# Fitting a helical minibinder to the sheet of a DUF695 protein

An exposed β-sheet offers a binder little enclosure. Aromatic and aliphatic side chains must be shielded from water, while the polar groups around them still need water or a hydrogen-bonding partner. Here an 82-residue minibinder faces this problem on a DUF695 domain-containing protein from Bacteroidota.

Target sequence: MAITHYPFVSSKNSLEFEFYSKGRNGKVKKLVRFSPQNANGTTYFSLGLADVDEETGNINDLSISDNQDTELILATVALTVLDFLQQFQDALIFVKGNTPSRTRLYQIGISSNWDKIKSHVLIYGHFEGQWEVYQKNKSYEAFLAKRK

Starting binder sequence: MSFFDFFGQDLFHFNIEYLANMGKKESSEELKKSFLAFLEKSVDYIKKENFSKKEIKQMRKSLKGMAKLLGVDIEEKLKELE

Here is the predicted structure of the unmutated complex.
């Protein structure tokens, strides 16, 4: 039986989720973090995905994939978003990579997991200076997500 | 920090406020009012300055996008930028 996502655990405050990516390069600890931000008195959350070096504690958010398991990682991230929105039902999540490649990676995650998330999450994409409802066949610069 | 940077930041904040408060009647009216004030200030500033046609086109498009989300008609005001 092939797995569809990695098991994960959440932190006490439900703002961080941890899981392990496994493959030929060994075990890599992944961290999904929902970081609170403020926009004129309105709170929203920025989503981040990083590797954690367990020996040093250093965080690396520049790597895309070391274990050729990008689909499993992105499916796991999608499930952490659903879990987060179950805990923080009014939350608004901002998603943008620190490079265009990482933003494209997040969009692949949305499209590949669309059937799972579409009934639970409203997604908007930033396209040519404006925010619009997410469309699978457009390339976006950033995303905003909230619970349906 | 250019005007273009502040313009983009303020529009992002309007989008955040809209999406965070979707379905709340009274928040919607206050947000429309704030956006129309922002629109007035932005149009006045753009008319005083020498922005390129490309920059003006982009800013008009962004204002239209926000107006569409809020359900407000801003076409008469946007004509001042033509």

Binder helix 1 lies across a patch formed by the target's Tyr44, Leu92, Phe94, Tyr124, Trp131 and Leu144, and helix 3 meets the target loop at Glu128 and Gly129. Each design makes one substitution in the template, meaning the best design so far. All structures and outcomes are computational predictions, untested by experiment.

## Helix 1 on the sheet

The first design changes binder Phe12 to Tyr. The original ring rests against the target's Tyr44, Phe94 and Trp131. The substitution is predicted to be unfavorable. No reliable complex emerges, so the cause can only be inferred: the added hydroxyl may lose its water without finding a partner.

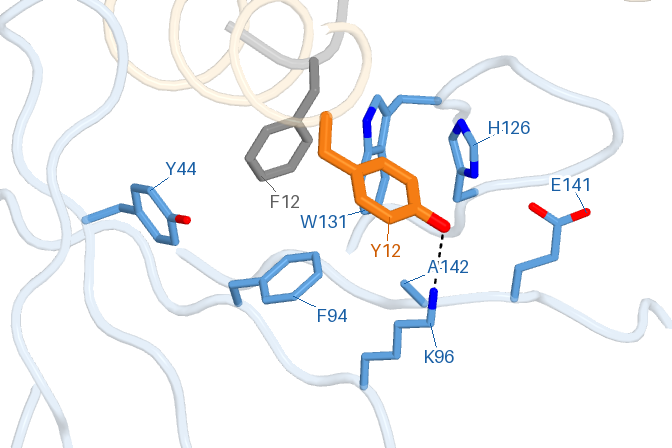
Binder Phe12 to Tyr, with the old side chain gray, the new one orange, and target residues including Tyr44, Phe94 and Trp131 blue. In every panel, a dashed line is a polar contact in that particular model; the text goes by what most predictions agree on, which may be fewer bonds.

Changing binder Phe12 to Asp offers the same aromatic cluster a short carboxylate. The modelled interface is likely worse than the template's, and the binder's placement is uncertain. Aspartate probably gives up the ring's nonpolar surface while bringing a charge that is costly to bury.

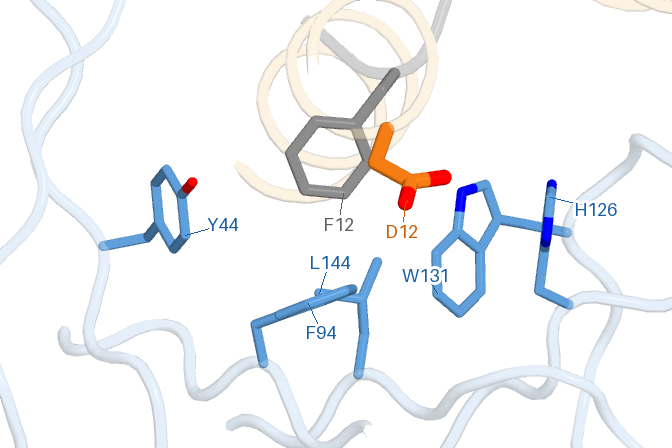
Binder Phe12 to Asp, among target Tyr44, Phe94, Trp131 and Leu144.

Further along the helix, binder Leu19 to Val alters a residue that lies against the target's Leu92, Tyr124 and Leu144 and hydrogen-bonds through its backbone to Lys146. By prediction, this design may well bind less avidly. Its contacts cannot be assigned, but valine may be too short to span the patch, and its β-branch suits a helix less well.

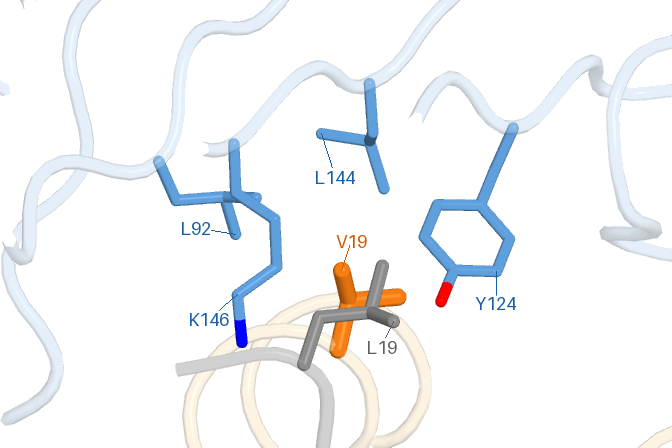
Binder Leu19 to Val, with target Leu92, Tyr124, Leu144 and Lys146.

## The margins of the nonpolar patch

In helix 3, binder Gly65 to His adds a side chain where glycine only grazes target Gln130. The target is predicted to be engaged about as well as by the template, which keeps glycine. Histidine leans on Gln130 and hydrogen-bonds to the backbone of target Trp131, while binder Phe12 gains contact with target Leu144. The cost of desolvating the imidazole may cancel these gains.

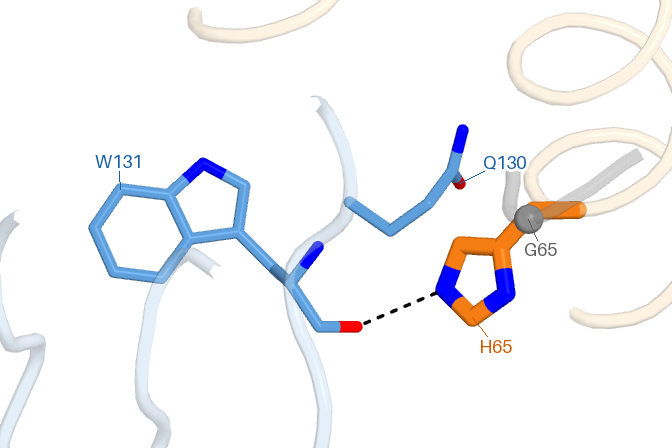
Binder Gly65 to His, beside target Gln130 and Trp131.

Binder Met22 to Tyr falls in the loop after helix 1, where methionine lightly brushes the target's Leu122, Tyr124 and Lys146. The computed effect is unfavorable. There is no dependable pose to inspect, although a rigid ring may fit this edge less readily than a flexible chain.

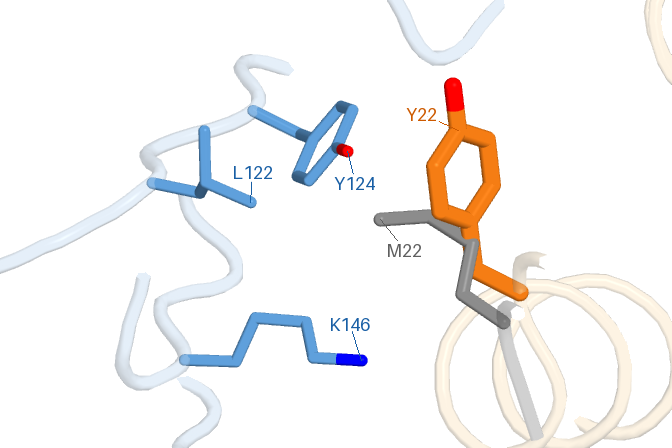
Binder Met22 to Tyr, near target Leu122, Tyr124 and Lys146.

Binder Glu17 to Gln removes a charge from a helix 1 residue in marginal contact with target Asn40 and Thr42. The predicted interface is likely better than the template's, and this design becomes the new template. Glutamine skims the same residues and also target Ala39, a difference too small to explain the gain. A neutral amide may simply be easier to hold beside these uncharged groups.

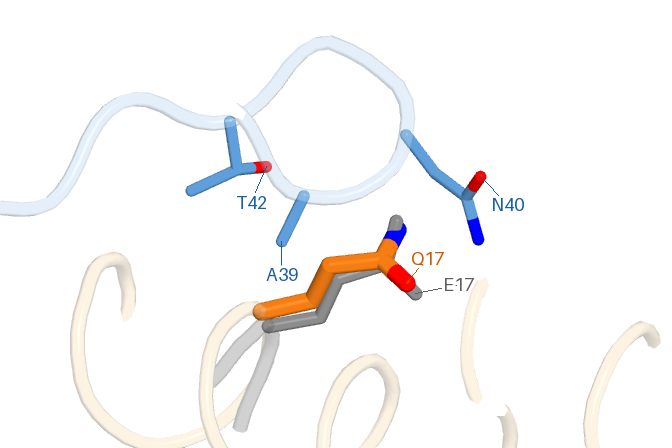
Binder Glu17 to Gln, with target Ala39, Asn40 and Thr42.

With Gln17 carried forward, binder Ser62 to Gly removes a hydroxyl from a residue that hydrogen-bonds to the backbone of target Gly129. The design is expected to bind much as before, and serine stays. Glycine retains only a faint contact with Gly129, which suggests that the bond is worth little more than one to water.

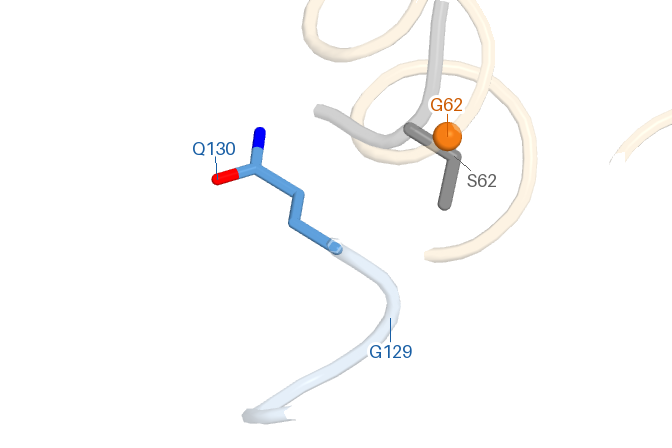
Binder Ser62 to Gly, opposite target Gly129 and Gln130.

## The sheet-facing side of helix 1

Binder Ala20 to Ile enlarges a side chain that just reaches the target's Thr42, Leu92 and Lys146. With isoleucine in place, the target is predicted to be engaged far worse than by the template. The binder finds no trustworthy position. Alanine's sparse contacts may reflect a narrow gap, in which a branched side chain would push the helix off the sheet.

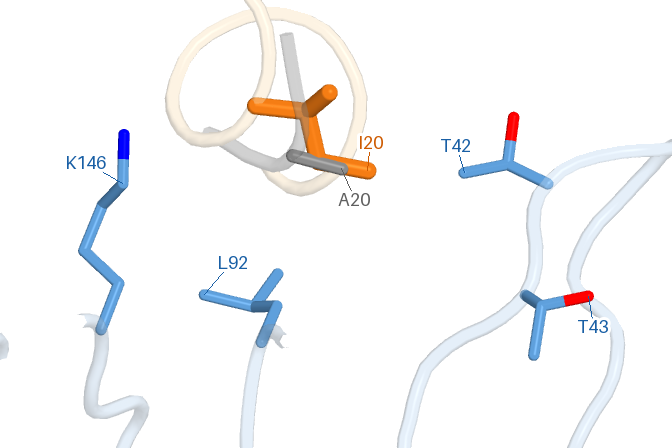
Binder Ala20 to Ile, with target Thr42, Thr43, Leu92 and Lys146.

Binder Ile16 to Glu replaces a side chain nestled among the target's Ala39, Tyr44, Leu92 and Leu144. The prediction is strongly unfavorable, and no well-defined complex results. In the template's arrangement, glutamate would carry a charge into the middle of the nonpolar patch, probably paying for desolvation while forfeiting isoleucine's fit.

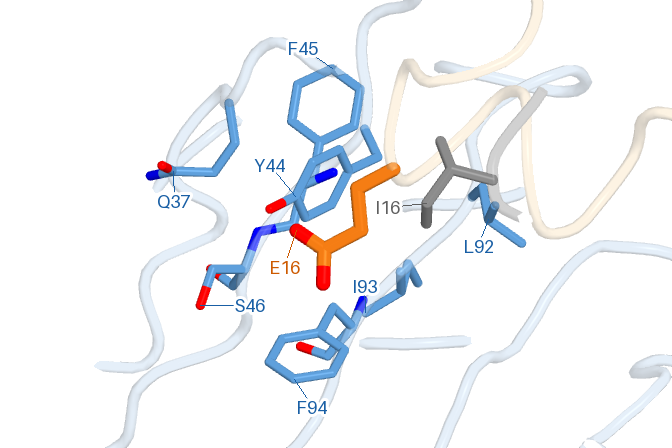
Binder Ile16 to Glu, laid onto the template's pose, with target residues including Tyr44, Leu92 and Phe94.

Binder Phe12 to Ile exchanges the ring that meets target Tyr44, Phe94 and Trp131 for an aliphatic group. The modelled interface is likely far worse than the template's, with its geometry unresolved. Hydrophobicity alone seems insufficient here: isoleucine branches close to the backbone and may not project its bulk into the aromatic cluster.

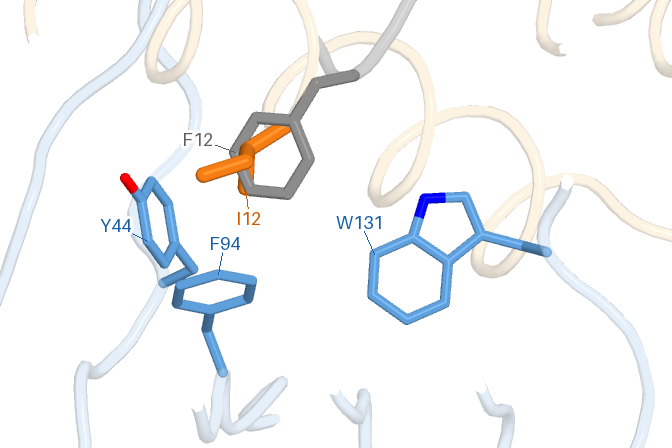
Binder Phe12 to Ile, facing target Tyr44, Phe94 and Trp131.

## The binder loop and helix 3

Binder Met22 to Tyr is now made in the Gln17 template, where methionine still has only glancing contact with target Leu122, Tyr124 and Lys146. The prediction is that this design may well bind less avidly. Its pose is again uncertain, and the recurrence suggests a local misfit of tyrosine that is unrelated to the charge at binder position 17.

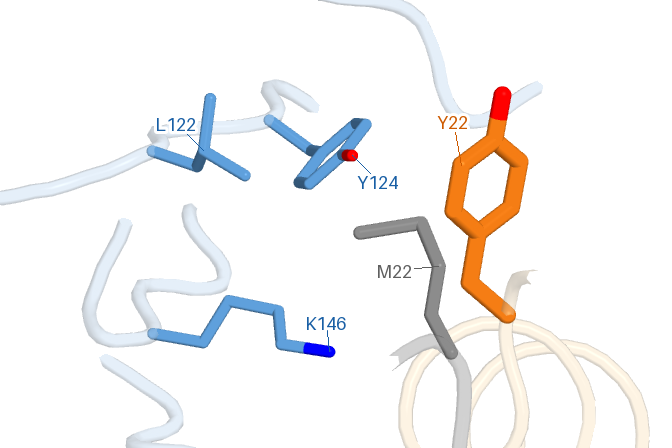
Binder Met22 to Tyr, alongside target Leu122, Tyr124 and Lys146.

Binder Gly65 to Ile places a branched hydrocarbon where glycine scarcely meets target Gln130. In the model, the target is engaged worse than by the template. Isoleucine rests on Gln130 as histidine does, but lacks the hydrogen bond to the backbone of target Trp131. It may therefore cover a polar strand edge without compensation.

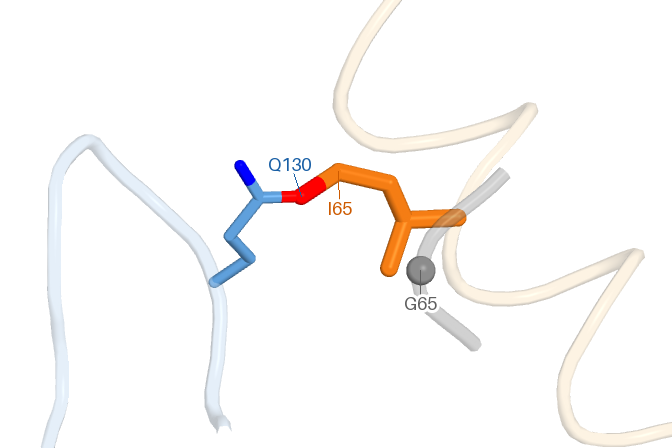
Binder Gly65 to Ile, next to target Gln130.

## Around target Trp131 and the flanking loops

Binder Asn15 to Thr changes a helix 1 residue that sits against target Trp131. The substitution is predicted to be strongly favorable, and Thr15 joins Gln17 in the template. Threonine keeps the tryptophan contact, and others appear elsewhere: binder Gln17 hydrogen-bonds to the backbone of target Ala39, while binder Met22 and Leu69 settle against target Leu122 and Tyr124, respectively. Its methyl group may suit the indole better than an amide does, letting the whole binder seat more closely.

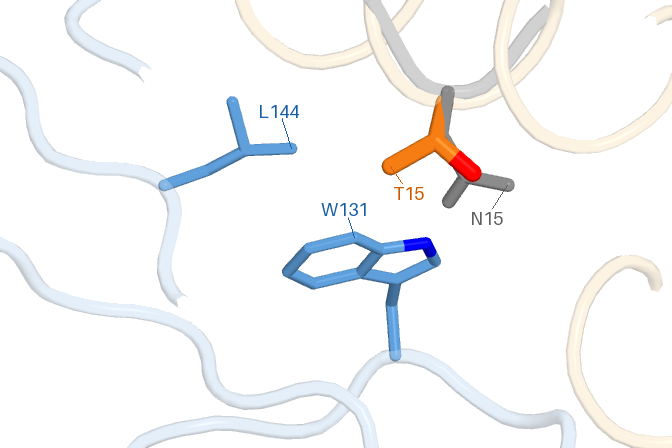
Binder Asn15 to Thr, with target Trp131 and Leu144.

Binder Ser62 to Gly is repeated in this template, where serine still bonds to the backbone of target Gly129. The predicted interface is likely equal to the template's, so serine is retained. Glycine only brushes Gly129, and binder Lys61 loses both its backbone hydrogen bond and its packing with target Gln130. These peripheral contacts appear to contribute little net stability.

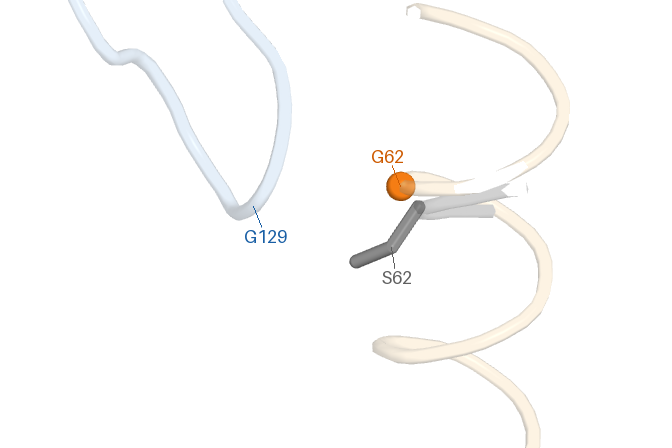
Binder Ser62 to Gly, beside target Gly129.

Binder Phe12 to Leu replaces a ring that now contacts target Tyr44, Phe94, Trp131 and Leu144. As modelled, the design may well bind just as before, and phenylalanine stays. Leucine loses Tyr44 but keeps the others, and binder Thr15 gains contact with target Leu144. Binder His13, Ile16 and Met22 lose their packing against target Asn40, Thr42 and Leu122, respectively. Branching one carbon further out than isoleucine, leucine may better mimic phenylalanine, although the two are tested in different templates and Thr15 could contribute to the tolerance.

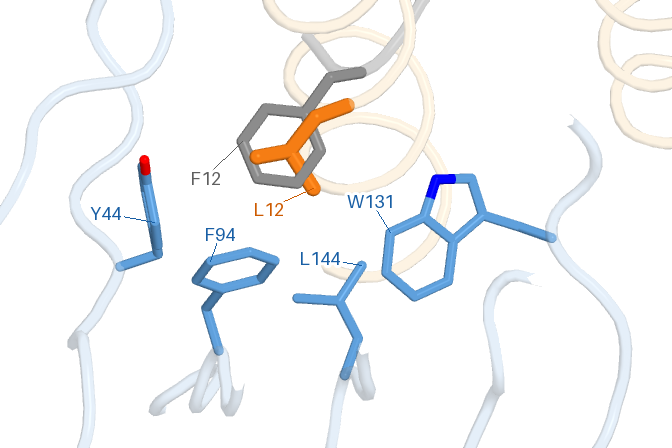
Binder Phe12 to Leu, among target Tyr44, Phe94, Trp131 and Leu144.

Binder His13 to Ile removes an imidazole from a residue that lies against target Ala39 and Asn40 and hydrogen-bonds to the latter. With isoleucine in place, predicted engagement is far worse than the template's. The complex cannot be modelled reliably, but a hydrocarbon side chain offers no hydrogen bond and may fit this turn less well than a flat, polar ring.

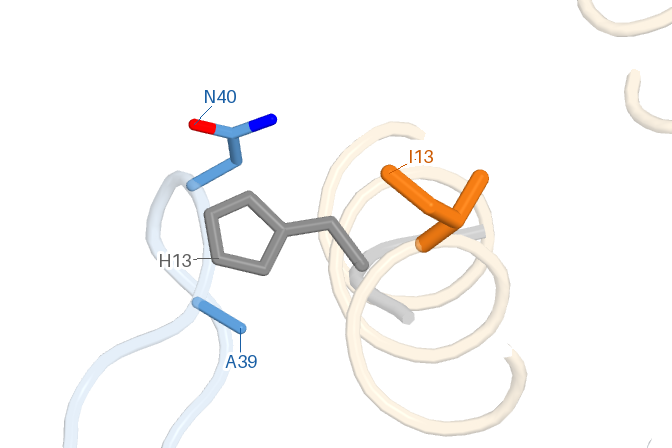
Binder His13 to Ile, laid onto the template's pose, with target Ala39 and Asn40.

## The interface as a whole

The best design combines Glu17 to Gln with Asn15 to Thr. It is predicted to be far better than the starting binder, and its interface is modelled with confidence.

Final binder sequence: MSFFDFFGQDLFHFTIQYLANMGKKESSEELKKSFLAFLEKSVDYIKKENFSKKEIKQMRKSLKGMAKLLGVDIEEKLKELE

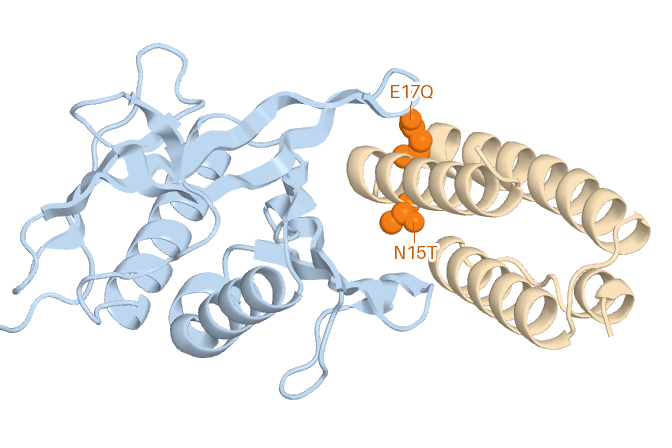
The final complex, with the target pale blue, the binder pale orange, and the substituted Thr15 and Gln17 side chains as orange spheres.

The predictions favor a binder that covers the target's sheet with the nonpolar face of helix 1, carried by Phe12, Ile16 and Leu19. Binder position 12 accepts phenylalanine or, alongside Thr15, leucine. Around this core, they favor threonine at position 15 against target Trp131, a small residue at 20, flexible methionine at 22, and the hydrogen-bonding His13 and Gln17 facing the target turn from Ala39 to Thr42. On helix 3, binder Leu69 covers target Tyr124 and Trp131, and binder Lys61 pairs with target Glu128, though neither is tested by substitution; the bond from binder Ser62 appears dispensable.

The predictions disfavor acidic residues at binder positions 12 and 16, tyrosine at 12 or 22, valine at 19, and isoleucine at 12, 13, 20 or 65. Added bulk alone brings no predicted benefit on this surface, which appears to reward well-fitted nonpolar side chains at its center and neutral polar ones beside them.